# A minibinder at the strand edge of an RlpA-like barrel

The binder covers a strand edge, a cluster of aromatic side chains and neighbouring loops on its target, an RlpA-like double-psi beta-barrel domain-containing protein from Actinomycetota.

Target sequence: MLAVAVAVFVAHRHRHHLVLPAGAGPWYGALAAAFSPAGRTVCGVKVGIDTVGVGHQQLPCGVRLYVRFGDRTVLTNVIDRGDVPPGRGLNLTPKLAELLGVEGTQRVEWRFTR

Starting minibinder, 64 residues: MPKYTKFHLINIYTGESKPATPAEVARLRALVAAGDISKIEPVTDEWVYVLETEDGEPLFSVRR

All structures and binding outcomes here are computed predictions, not measurements. Each trial modifies the best design so far, and residues belong to the binder unless labelled as the target's.

## The strands beside target Tyr28 and Gly29

The first trial changes His8 to Arg and Gly56 to Asn. His8 grazes target Tyr28, while Gly56 shares a backbone hydrogen bond with target Gly29. There is reason to expect that the pair weakens binding, and the starting design stays. Arg8 hydrogen-bonds to target Tyr28, but the backbone bond disappears, the binder shifts, and Ile12 and Phe60 lose some packing. Position 56 may lack room for a side chain.

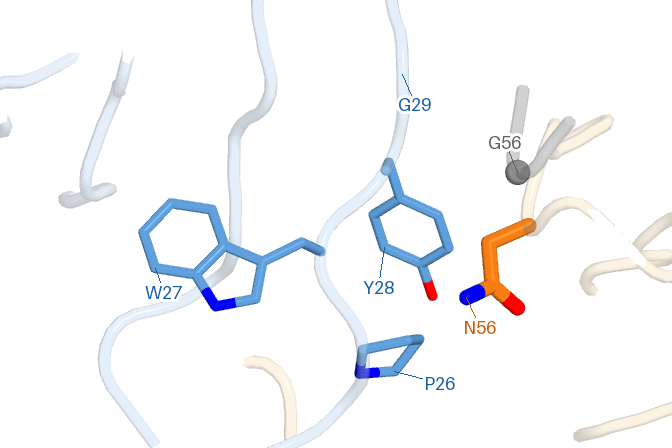
Gly56 to Asn beside target Pro26, Trp27, Tyr28 and Gly29, with the old residue gray, the new orange and the target blue. Throughout, dashed lines are the polar contacts of just the one model drawn; some don't hold up in repeat predictions, and the text doesn't count them.

Glu52 to Asp comes with Glu57 to Arg. Glu52 rests on target Tyr28, and Glu57 brushes target Gly29 and Arg107. Predicted affinity turns out far lower, with no reliable binding mode. Aspartate may be too short, or target Arg107 may repel the new arginine.

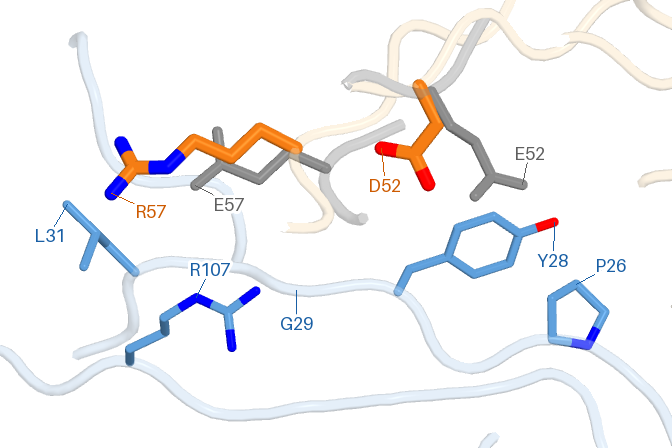
Glu57 to Arg and Glu52 to Asp near target Tyr28, Gly29 and Arg107.

Gly56 to Ser and Pro58 to Ile alter the backbone partner of target Gly29 and a ring lying against target Tyr28. On this prediction, they would make binding much weaker. The binder cannot be placed with confidence; glycine and proline may both shape the pairing strand.

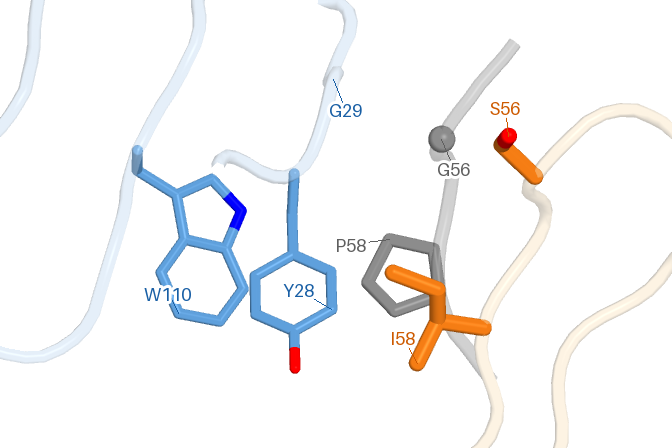
Pro58 to Ile and Gly56 to Ser near target Tyr28, Gly29 and Trp110.

His8 to Leu and Pro58 to Met exchange a light contact and a closer one with target Tyr28. The computed effect is strongly unfavorable, leaving the complex uncertain. Hydrophobicity alone seems insufficient around this tyrosine.

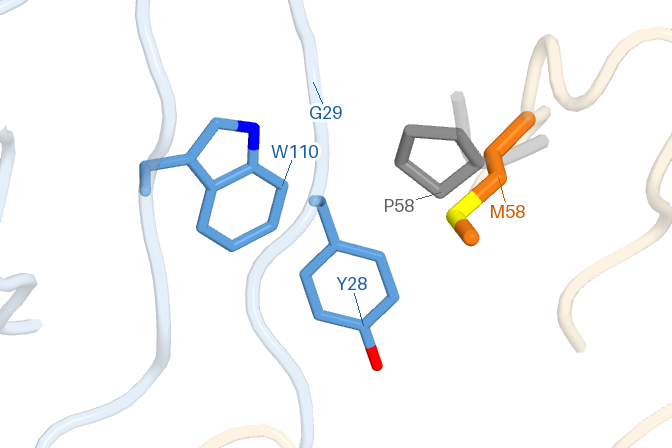
Pro58 to Met beside target Tyr28, Gly29 and Trp110.

Ile10 to Leu accompanies Glu57 to Leu. Ile10 sits against target Phe112, and Glu57 skims target Gly29 and Arg107. The mutant's modelled binding is greatly diminished, and no dependable arrangement emerges. Altered branching or the loss of an acid near target Arg107 could be responsible.

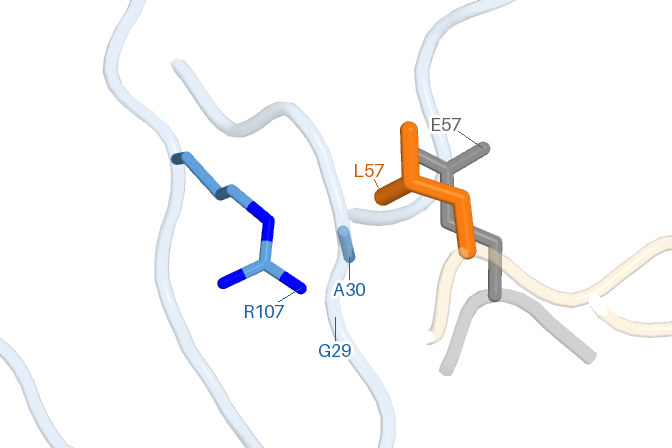
Glu57 to Leu beside target Gly29, Ala30 and Arg107.

## The aromatic cluster and its flanking loops

Ile12 to Gln is paired with Leu59 to Asn. Ile12 covers target Leu59 and Pro60, while the binder's own Leu59 just reaches target Gln58. The variant is predicted to bind far less strongly than the starting design. Its contacts are unresolved, but a polar amide probably suits the nonpolar patch under position 12 poorly.

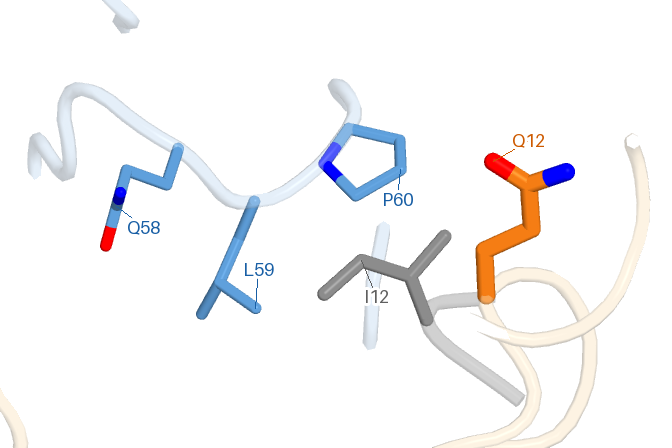
Ile12 to Gln, overlaid on the earlier pose, with target Gln58, Leu59 and Pro60.

Phe60 to Val is tried alone. Phe60 nestles among target Tyr28, His56, Gln58, Leu59, Trp110 and Phe112, and its backbone hydrogen-bonds to that glutamine. Much weaker binding is to be expected. No convincing complex forms, probably because valine cannot fill the space the ring occupies.

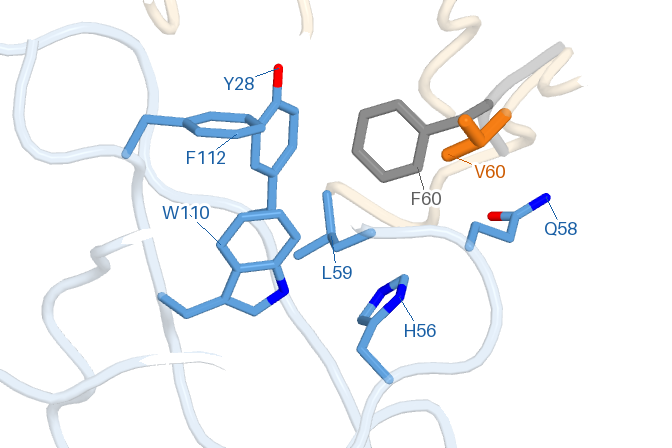
Phe60 to Val, overlaid on the earlier pose, among target Tyr28, His56, Gln58, Leu59, Trp110 and Phe112.

Thr14 to Ile and Gly15 to Ala enlarge two residues at the fringe of target Phe112, with Thr14 also near target Arg114. Computed affinity comes out far lower, and the binder's position is uncertain. The added bulk may distort this turn.

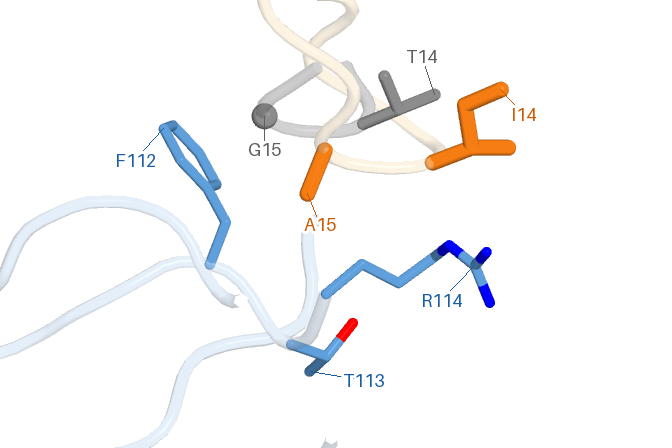
Gly15 to Ala and Thr14 to Ile near target Phe112, Thr113 and Arg114.

Glu16 to His removes an acid in slight contact with target Arg114. As modelled, this would weaken binding greatly. No trustworthy placement remains, suggesting that charge attraction matters even at the rim.

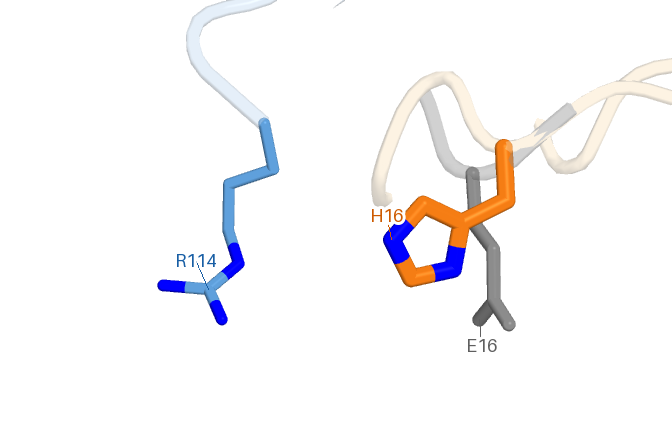
Glu16 to His beside target Arg114.

Ile12 to Lys and Gly56 to Ala affect the packing against target Leu59 and Pro60 and the backbone link to target Gly29. The prediction is strongly unfavorable, with no settled geometry. Either a charge on the nonpolar patch or a methyl crowding the strand could explain it.

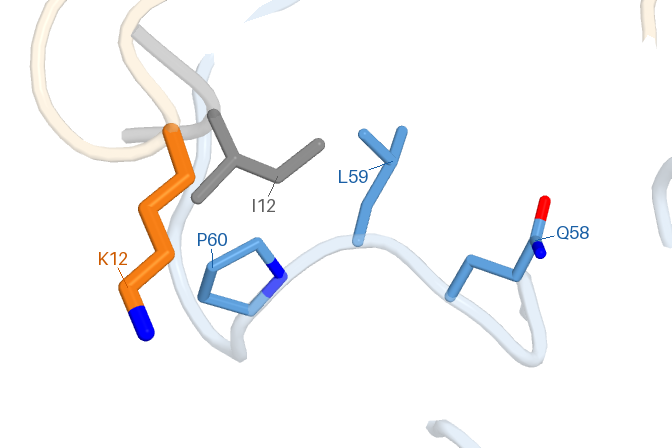
Ile12 to Lys, overlaid on the earlier pose, with target Gln58, Leu59 and Pro60.

## Around target Tyr28 and Arg107

His8 to Phe changes the ring that grazes target Tyr28. Predicted binding is sharply diminished, so the starting design still stands. The complex is poorly defined, perhaps because phenylalanine offers no hydrogen-bonding group.

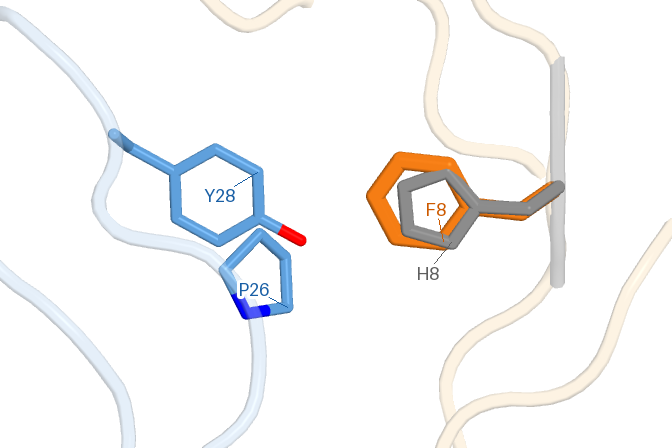
His8 to Phe, overlaid on the earlier pose, near target Pro26 and Tyr28.

Val50 to Ala trims a side chain that leans on target Tyr28. The variant is predicted to bind more strongly and becomes the best design so far. Ala50 has no lasting target contact, and Phe60 loses its packing against target Phe112. These losses do not explain the gain, though relief of crowding is possible.

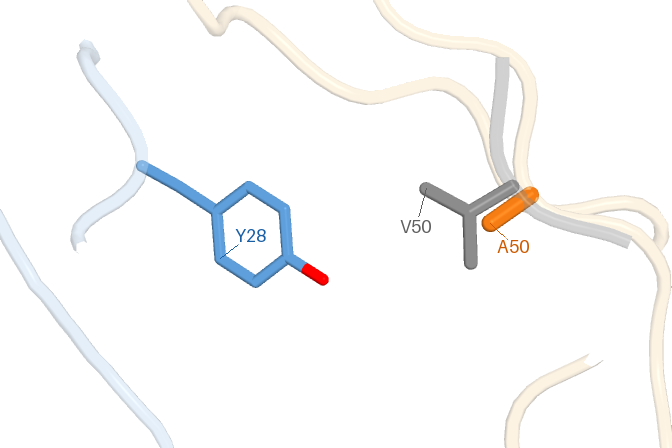
Val50 to Ala beside target Tyr28.

Glu57 to Lys reverses the charge of a residue that now lies against target Gly29 and forms a salt bridge with target Arg107. There is reason to expect far weaker binding. The binder finds no reliable seat, plausibly because repulsion replaces attraction.

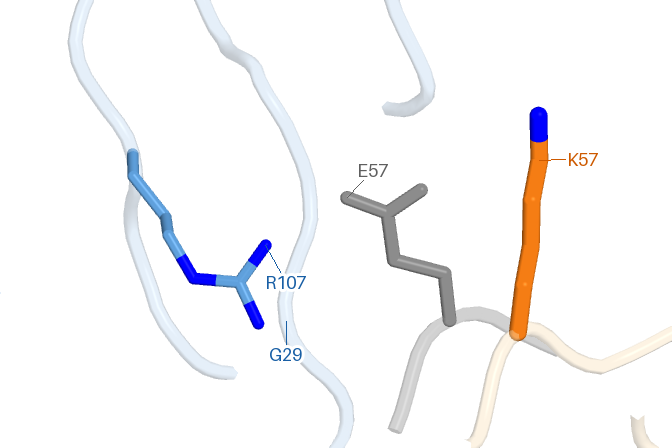
Glu57 to Lys near target Gly29 and Arg107.

Glu52 to Ser and Phe60 to Val shrink two neighbours of target Tyr28, with Phe60 also meeting target Gln58 and Trp110. Modelled affinity proves far lower, and the interface is unresolved. Val60 was already damaging alone, so little can be inferred about serine.

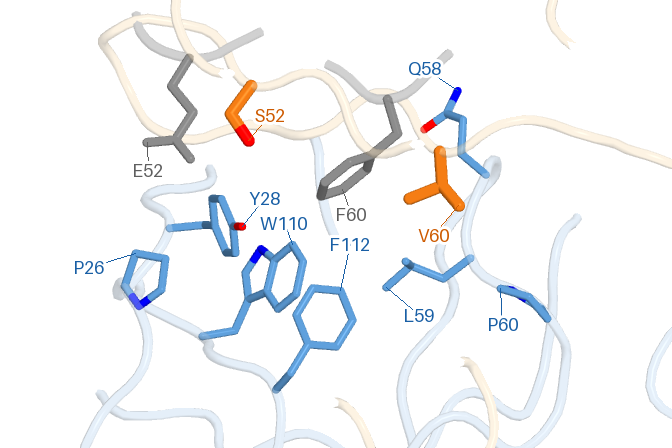
Phe60 to Val and Glu52 to Ser near target Tyr28, Gln58 and Trp110.

## The rim of the aromatic cluster

Gly15 to Tyr comes with Val62 to Asn. Gly15 lightly meets target Phe112, and Val62 rests on target Gln58. The pair would make binding much weaker on this prediction, which yields no clear docking. Tyrosine may strain the turn, or asparagine may sacrifice useful packing.

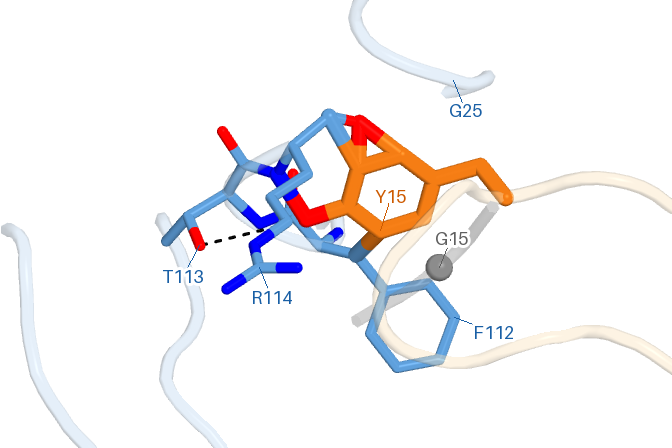
Gly15 to Tyr near target Gly25, Phe112, Thr113 and Arg114.

His8 to Tyr is combined with Asp36 to Glu. His8 still only brushes target Tyr28, and Asp36 lies in a loop without steady target contact. The computed effect is favorable, and both replacements are carried forward. Tyr8 hydrogen-bonds to target Tyr28, while Glu36 stays off the interface. Given the phenylalanine result, the hydroxyl is a plausible contributor, although neither replacement is tested alone.

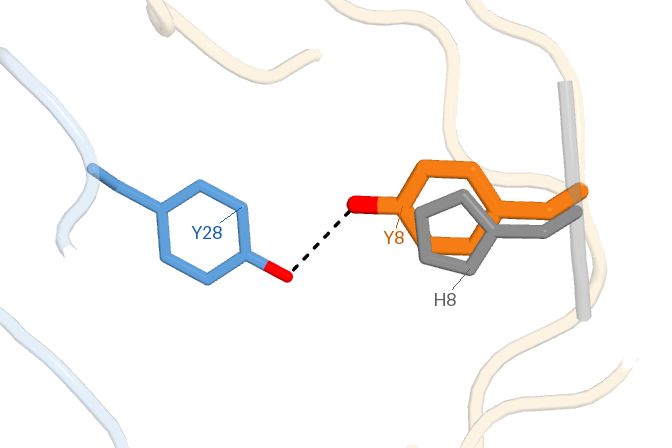
His8 to Tyr beside target Tyr28.

Ile10 to Val and Leu59 to Tyr change a residue pressed against target Phe112 and one skimming target Gln58. The mutant's predicted binding is enhanced, and both replacements are kept. Val10 only grazes target Tyr28 and Phe112, Tyr59 remains marginal at target Gln58, and Phe60 gains packing against target Tyr28 relative to the preceding design. Valine may let the ring settle, but the credit cannot be divided.

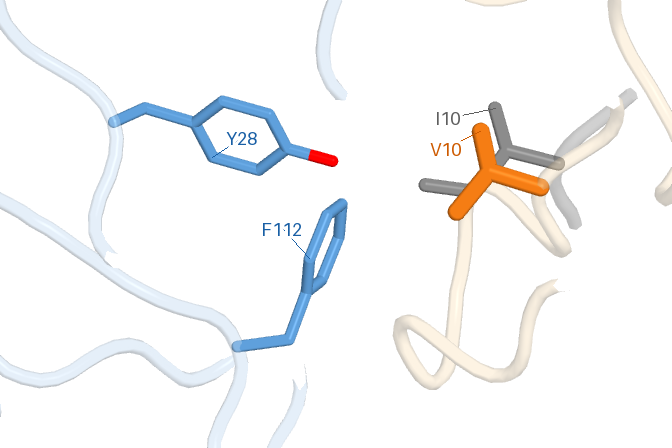
Ile10 to Val near target Tyr28 and Phe112.

Ile12 to Leu moves a branch in the side chain covering target Leu59 and Pro60. The variant is expected to bind less strongly than the best design so far and is set aside. Leu12 keeps target Pro60 but loses target Leu59, suggesting that shape matters as well as hydrophobicity.

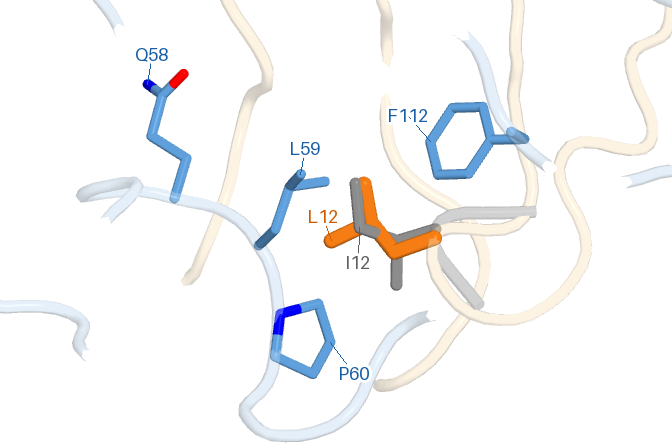
Ile12 to Leu near target Gln58, Leu59, Pro60 and Phe112.

## The whole interface

The best design overall carries His8 to Tyr, Ile10 to Val, Asp36 to Glu, Val50 to Ala and Leu59 to Tyr. Its interface is confidently modelled, and its predicted binding is far better than at the start.

Final sequence: MPKYTKFYLVNIYTGESKPATPAEVARLRALVAAGEISKIEPVTDEWVYALETEDGEPYFSVRR

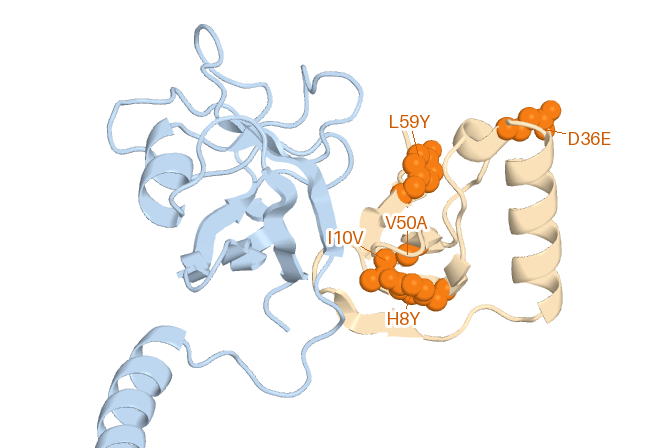
The final complex, with the target pale blue, the binder pale orange and the changed side chains as orange spheres.

The predictions favor a large aromatic, Phe60, in the target's aromatic cluster and a beta-branched Ile12 on target Leu59 and Pro60, flanked by Tyr13 and Val62. Along the strand edge, they favor Gly56 paired with target Gly29, while Glu52, Pro58 and a hydrogen-bonding Tyr8 surround target Tyr28. Acids at positions 16 and 57 complement target Arg114 and Arg107. A smaller side chain suits position 50, and possibly position 10.

They disfavor shrinking Phe60, losing either of those acids, reshaping Ile12 or placing phenylalanine at position 8. Replacing Gly15, Gly56 or Pro58 also looks risky, though that evidence comes only from paired replacements.